Mutating a minibinder against chorismate mutase

The target is chorismate mutase from Gemmatimonadota: MPEEEGEGAGDARRRLDDLRERIETLDDELIRLMGARREAVLEVGRLKRDLGLPVMDPAREARVVRRAAERARSQGVDEEMTRDVIWRIIASARETQEGERGWGPPDYPSRDTGSEDG

The starting minibinder is: MSELFKKIKKVLEEENKDNPFAGRIDIKFAKTMLEYLDKYKPDATPKERVKGIINVLKEADSKKGVKVLKKFLKKL

Folding the sequences together gives this model.
Amino acid sequence: MPEEEGEGAGDARRRLDDLRERIETLDDELIRLMGARREAVLEVGRLKRDLGLPVMDPAREARVVRRAAERARSQGVDEEMTRDVIWRIIASARETQEGERGWGPPDYPSRDTGSEDG
Amino acid sequence: MSELFKKIKKVLEEENKDNPFAGRIDIKFAKTMLEYLDKYKPDATPKERVKGIINVLKEADSKKGVKVLKKFLKKL
């Protein structure tokens, strides 16, 4: 029998497991970077408030998305996907900044299935 | 702003019907700029609002969106 199916399949399975672990590590790093970015953006917002500047800056947001798409192209990452992802990240941070005055828990006591005990 | 946004959304969607993902980001930028103007420059005229959106689309390098809205601006 010229085939070594068990050995070859075992090597491929191990390589697949290693790559999946690598992806999980990369995903963890992505989340850490999103958190660090969010902290910097929130600090910018506080400084803008102290200076009496508008927190919203649509032209700057557009430049950030454009720059991200240019960097994605240079790294072989899909540009349209990058625009969508960066836009969503920007929008999330802006919602937090704008919601500080009006954002509160909308319905605080209602998440439990047995909440009728009040 | 609701009626102006509806008209802007419609023309951006029509220009990008072959690539709906490209039109979606332009619409998001337009909505954000109109929200900014409602908050910080509420007296902006419809023409000034469209010019603001065009500027944001230029910063985003959206050549098709800029062209479409320049035509829309001339009709105002």

All structures and outcomes here come from computation, and none from experiment.

1. Is F29E/Y36H/E59W predicted to damage binding? It is, severely. In the starting design, the binder's Phe29 rests against the target's Ala62, Val65 and Trp87, its Tyr36 covers the target's Met56 and Pro58, and its Glu59 forms a salt bridge with the target's Arg63. The mutant has no reliable pose. Putting charge in a greasy pocket and removing an ion pair could each be costly.

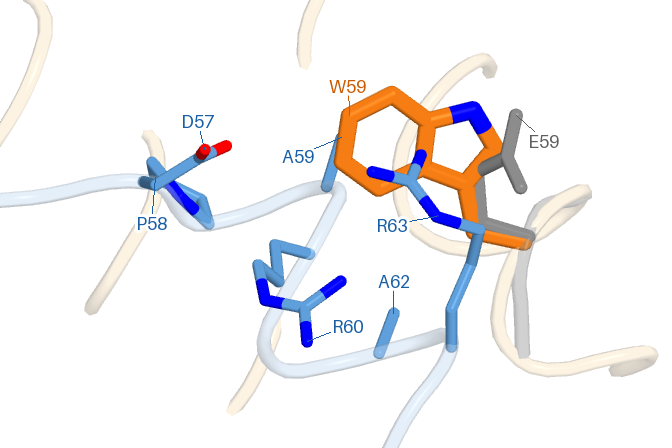
E59W overlaid on the earlier pose near the target's Ala59 and Arg63, with the old side chain gray, the new one orange and target residues blue. The close-ups each come from a single predicted structure, whose polar contacts are dashed; the text goes by what most predictions agree on, which may be fewer bonds.

2. Is F29W/T32D/K58E predicted to bind more weakly than the starting design, or more strongly? More weakly, the prediction says, and its placement is uncertain. Binder position 29 gains bulk, while Thr32, which lay against the target's Pro58 and Trp87, becomes charged. Either might disturb this nonpolar patch. The binder's Lys58 only grazed the target's Arg66.

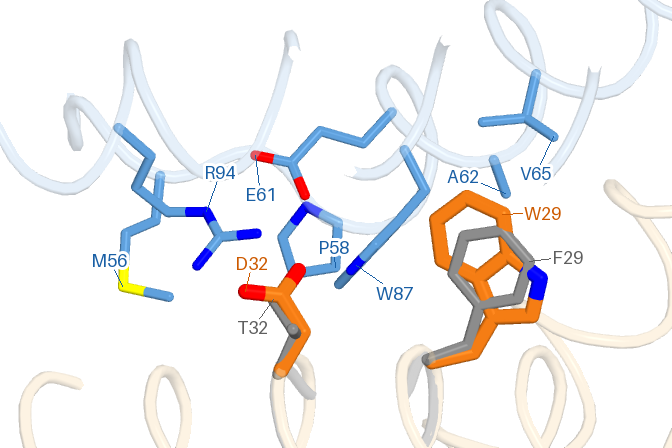
F29W and T32D overlaid on the earlier pose, by the target's Pro58, Ala62, Val65 and Trp87.

3. What is the call on F29H/K39L: keep, cut or indifferent? Keep, as predicted binding improves. The binder's His29 retains the target's Ala62 and Val65 but leaves Trp87. Where Lys39 had no lasting partner, Leu39 reaches the target's Pro105 and Tyr108, so added nonpolar contact may help. The binder's Ile25 also shifts from the target's Trp87 to Arg83. Both mutations carry forward.

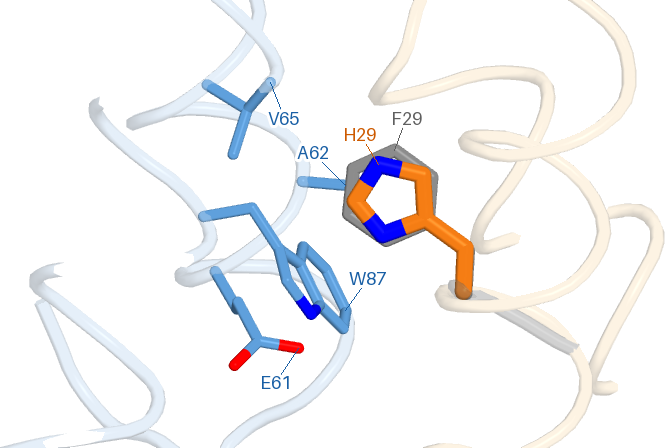
F29H, with the old binder laid onto the new pose, by the target's Ala62, Val65 and Trp87.

4. Is E59D expected to keep, gain or lose binding? It is likely to lose some. The binder's Asp59 still touches the target's Ala59 and pairs with Arg63, but its Leu39 slips off the target's Tyr108. Perhaps the shorter acid holds the salt bridge only by shifting the binder.

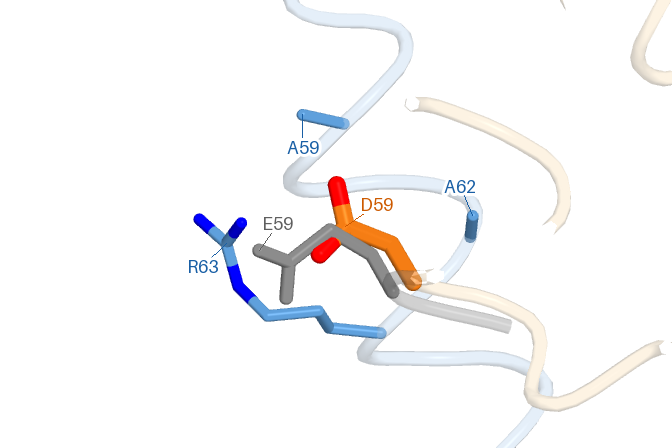
E59D beside the target's Ala59, Ala62 and Arg63.

5. Does E35P/Y40K/P42A gain or lose predicted affinity against the best design so far? It loses a great deal in the model, and no dependable pose emerges. The binder gives up Glu35's salt bridge to the target's Arg94 and Tyr40's contact with the target's Pro54, Met56, Gly104 and Pro105. Proline may also distort the second helix. The binder's Pro42 had no regular partner.

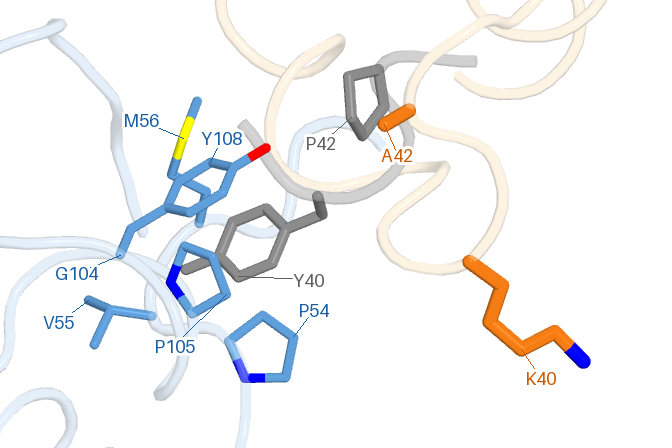
Y40K and P42A overlaid on the earlier pose, with the target's Pro54, Met56, Gly104 and Pro105.

6. Does I25H/Y40L/A60L harm predicted binding? It does. The binder's His25 adds a hydrogen bond to the target's Asp84, and Leu60 reaches the target's Ala62 and Val65. Its Leu40, however, keeps only the target's Pro54, losing Met56, Gly104 and Pro105. The missing aromatic ring plausibly outweighs the gains.

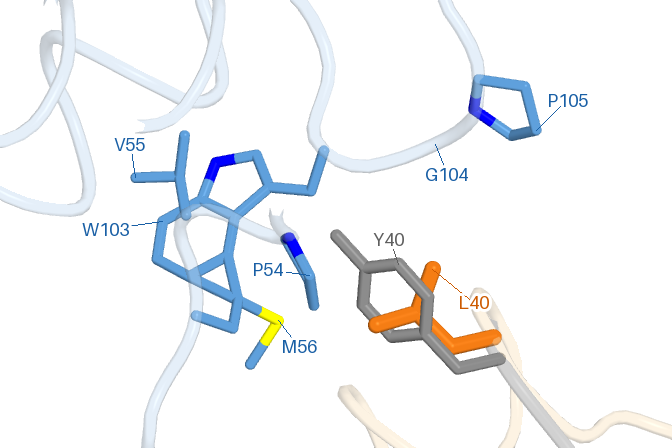
Y40L near the target's Pro54, Met56, Gly104 and Pro105.

7. Would L39M/A60P be expected to bind more weakly or more strongly? Much more weakly, by prediction. The binder's Met39 actually touches more than leucine did, adding the target's Met56, Trp103 and Gly104. But Pro60 meets the target's Ala62 while the neighboring binder residue, Asp61, loses the target's Arg66. Proline may strain the end of the third helix, though its effect is not isolated.

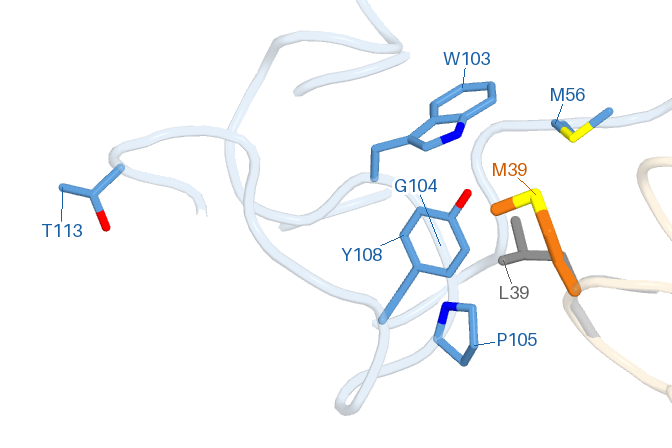
L39M among the target's Met56, Trp103, Gly104, Pro105 and Tyr108.

8. Should we keep K28V/M33W, cut it or shrug? Cut it, since computed binding drops sharply and the pose becomes uncertain. The binder's Lys28 laid its long chain against the target's Trp87, and Met33 touched the target's Pro58. Valine may be too short for the first job, or tryptophan too bulky for the second.

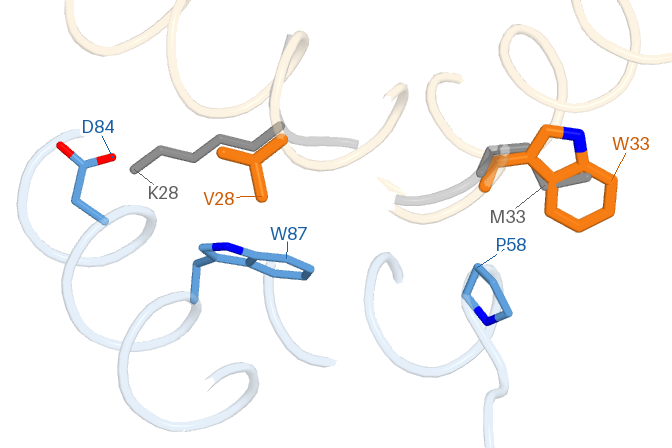
K28V and M33W with the target's Pro58, Asp84 and Trp87.

9. Is P42I/A60L expected to keep, gain or lose binding? It should keep about the same, and the best design so far stays. Binder position 42 remains without a stable partner. Leu60 again meets the target's Ala62 and Val65, to no evident benefit, which suggests that the loss in mutant 6 came from its other mutations.

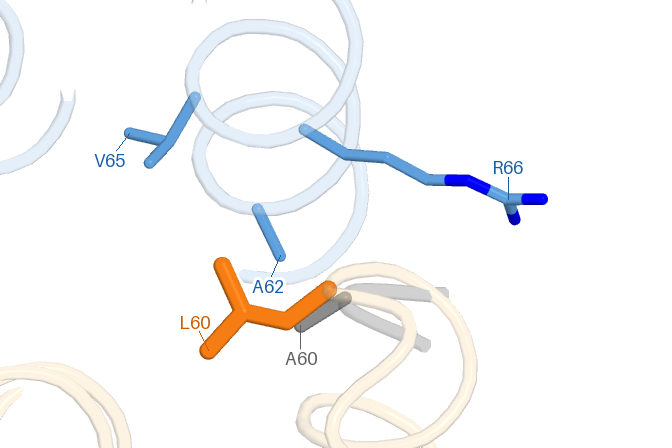
A60L beside the target's Ala62, Val65 and Arg66.

10. Does F21S gain or lose computed affinity? It gains in the model and is carried forward. The binder's Ser21 touches the target's Glu80, just as phenylalanine did, and Leu39 picks up the target's Trp103. A small polar group may suit an acidic neighbor better, although the contacts alone hardly explain the gain.

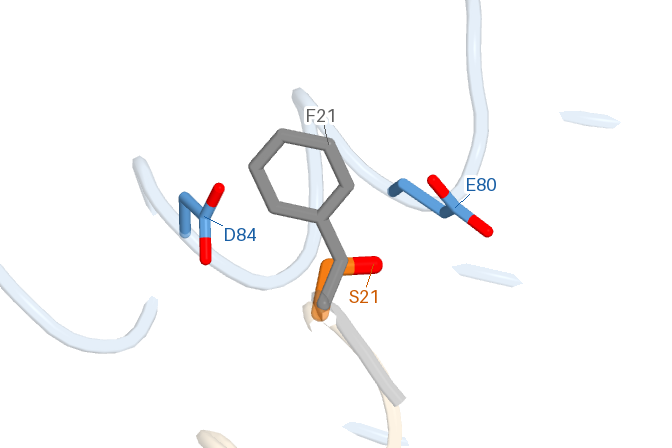
F21S near the target's Glu80 and Asp84.

11. Is H29I predicted to damage binding? Yes, modelled binding suffers. In the best design so far, the binder's His29 spans the target's Ala62, Val65 and Trp87. Ile29 keeps only Trp87, and the binder's Thr32 loses its hydrogen bond to the target's Arg94. Isoleucine branches close to the backbone, a shape that may fit this pocket poorly.

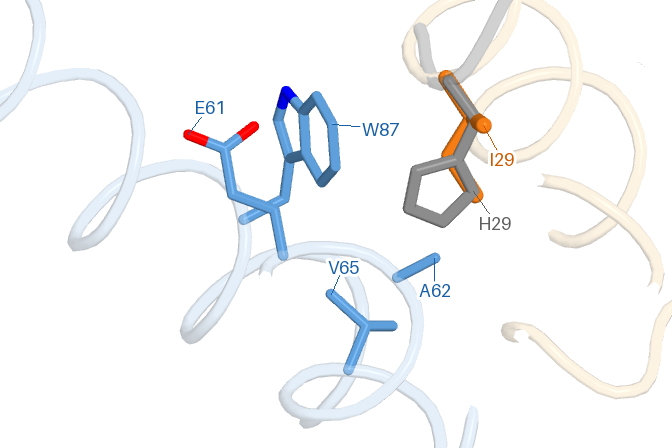
H29I by the target's Ala62, Val65 and Trp87.

12. Is I25S/T32N/A60G predicted to bind more weakly or more strongly? More strongly, most likely, so all three mutations stay. The binder's Ser25 hydrogen-bonds to the target's Trp87, whereas isoleucine leaned on Arg83. Asn32 trades threonine's hydrogen bond to the target's Arg94 for one to Glu61, while still touching Arg94. The binder's Ser21 now bonds to the target's Arg83, and Gly60 remains marginal. These polar pairings are a plausible shared source of the gain.

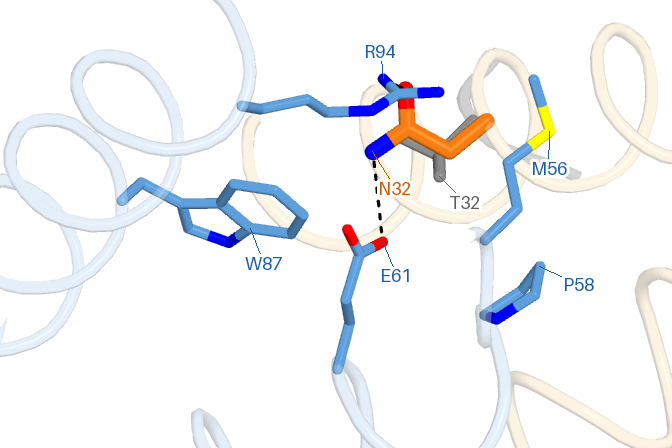
T32N among the target's Pro58, Glu61, Trp87 and Arg94.

13. What is the call on K28Q/N32T/G60A? Cut, because predicted binding worsens. The binder's Gln28 still lies on the target's Trp87, the restored Thr32 hydrogen-bonds to the target's Glu61 and Arg94, and Ala60 makes scant contact. Farther off, the binder's Leu39 loses the target's Met56, and Tyr40 loses its bond to the target's Gly104 backbone. The local contacts do not explain the decline.

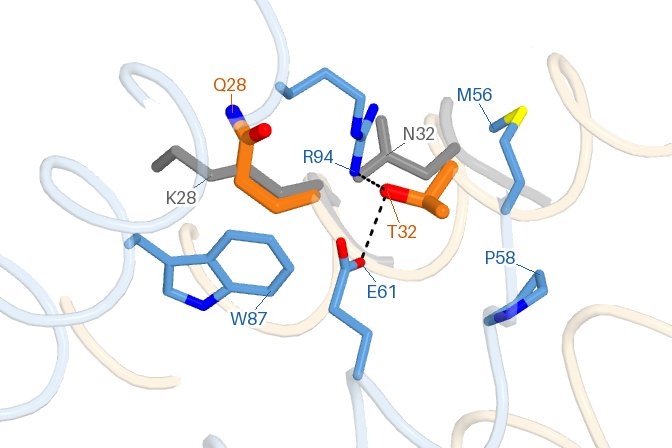
N32T and K28Q with the target's Glu61, Trp87 and Arg94.

14. Is R24Q/N32H/V56L expected to keep, gain or lose binding? It is likely to lose heavily, with no trustworthy pose. The binder surrenders Arg24's salt bridge to the target's Asp84. Larger side chains also replace Asn32, which bonded to the target's Glu61, and Val56, which touched the target's Pro58. Lost charge pairing and crowding are both candidates.

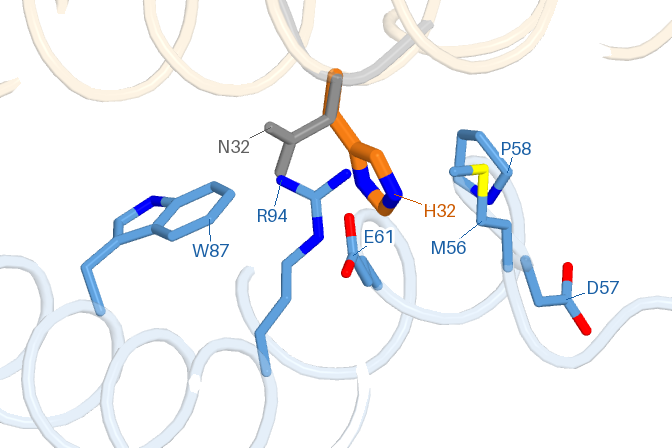
N32H overlaid on the earlier pose, near the target's Pro58, Glu61 and Arg94.

15. Does D61H gain or lose predicted affinity? It loses, according to the model. The binder's Asp61 touched the target's Arg66 but sat near the like-charged Glu70. His61 keeps the contact and removes that repulsion, so the loss is not obvious from the contacts. Perhaps attraction to the arginine mattered more.

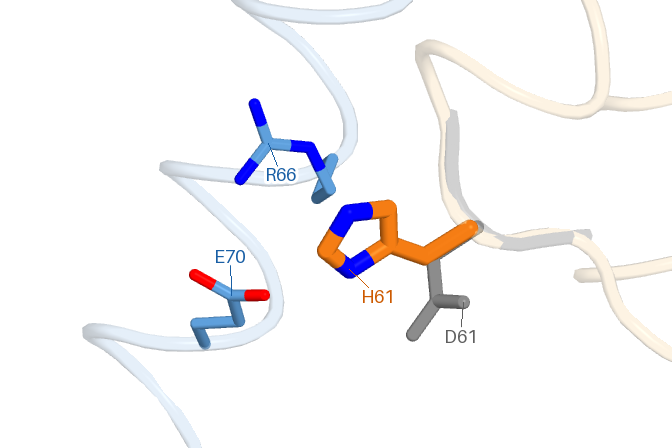
D61H beside the target's Arg66 and Glu70.

16. Does H29L/L39F harm predicted binding? It doesn't; computed binding improves, and both mutations stay. The binder's Leu29 keeps the target's Ala62 and Trp87, exchanging Val65 for Glu61. Phe39 holds the target's Met56 and swaps Pro105 and Tyr108 for Trp103 and Gly104, while Tyr40 moves its hydrogen bond from the target's Gly104 backbone to that of Val55. Either the aromatic contact or the leucine's fit could be responsible.

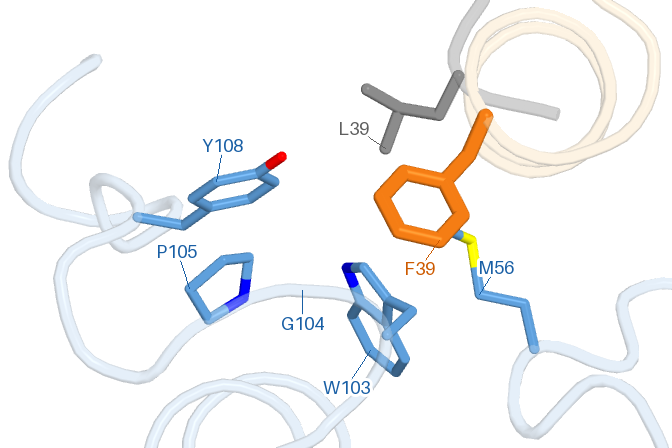
L39F among the target's Met56, Trp103, Gly104, Pro105 and Tyr108.

17. Would R24A/E35W be expected to bind more weakly or more strongly? Far more weakly, the prediction says. The binder's Trp35 spreads over the target's Met56, Arg94, Glu98, Pro105, Pro106 and Tyr108, but glutamate's salt bridge to Arg94 is gone. Ala24 likewise abandons the target's Asp84, and Phe39 loses the target's Trp103. Broad contact apparently cannot make up for these losses.

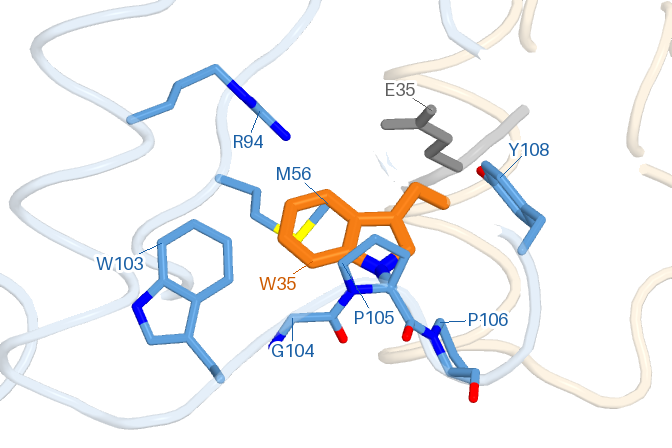
E35W near the target's Met56, Arg94, Pro105 and Tyr108.

The best design overall is mutant 16, which carries F21S/I25S/H29L/T32N/L39F/A60G relative to mutant 3 and is predicted to bind far better than the start: MSELFKKIKKVLEEENKDNPSAGRSDIKLAKNMLEYLDFYKPDATPKERVKGIINVLKEGDSKKGVKVLKKFLKKL

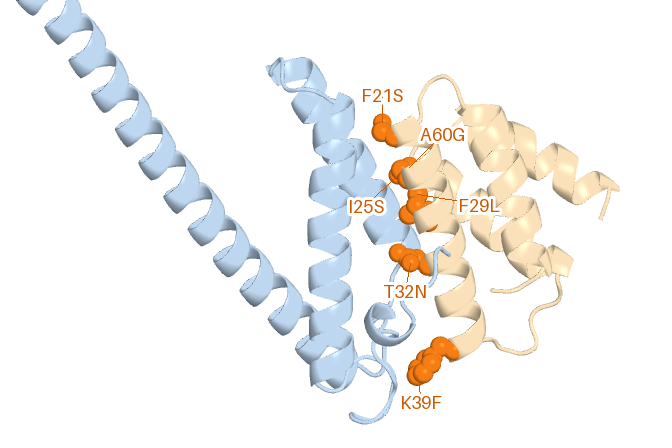
The final complex, with the target pale blue, the binder pale orange and side chains that differ from the start as orange spheres.

What does this target want? The predictions favor a second helix that runs from polar to aromatic. At one end, the binder's Ser21 and Ser25 hydrogen-bond to the target's Arg83 and Trp87. In the middle, its Lys28 and Leu29 lie on Trp87, with Leu29 also reaching the target's Ala62; Asn32 bonds to the target's Glu61, and Met33 joins the third helix's Val56 on the target's Pro58. At the other end, the binder's Tyr36, Phe39 and Tyr40 gather around the target's Met56 and nearby loops.

The predictions also favor keeping the binder's Arg24, Glu35 and Glu59 paired with the target's Asp84, Arg94 and Arg63, and its Asp61 beside the target's Arg66. They argue against isoleucine at binder position 29, aspartate at 59 and histidine at 61. Less certainly, since those mutations came in groups, they argue against broken salt bridges, prolines in the helices, loss of the ring at 40 and extra bulk around the target's Pro58.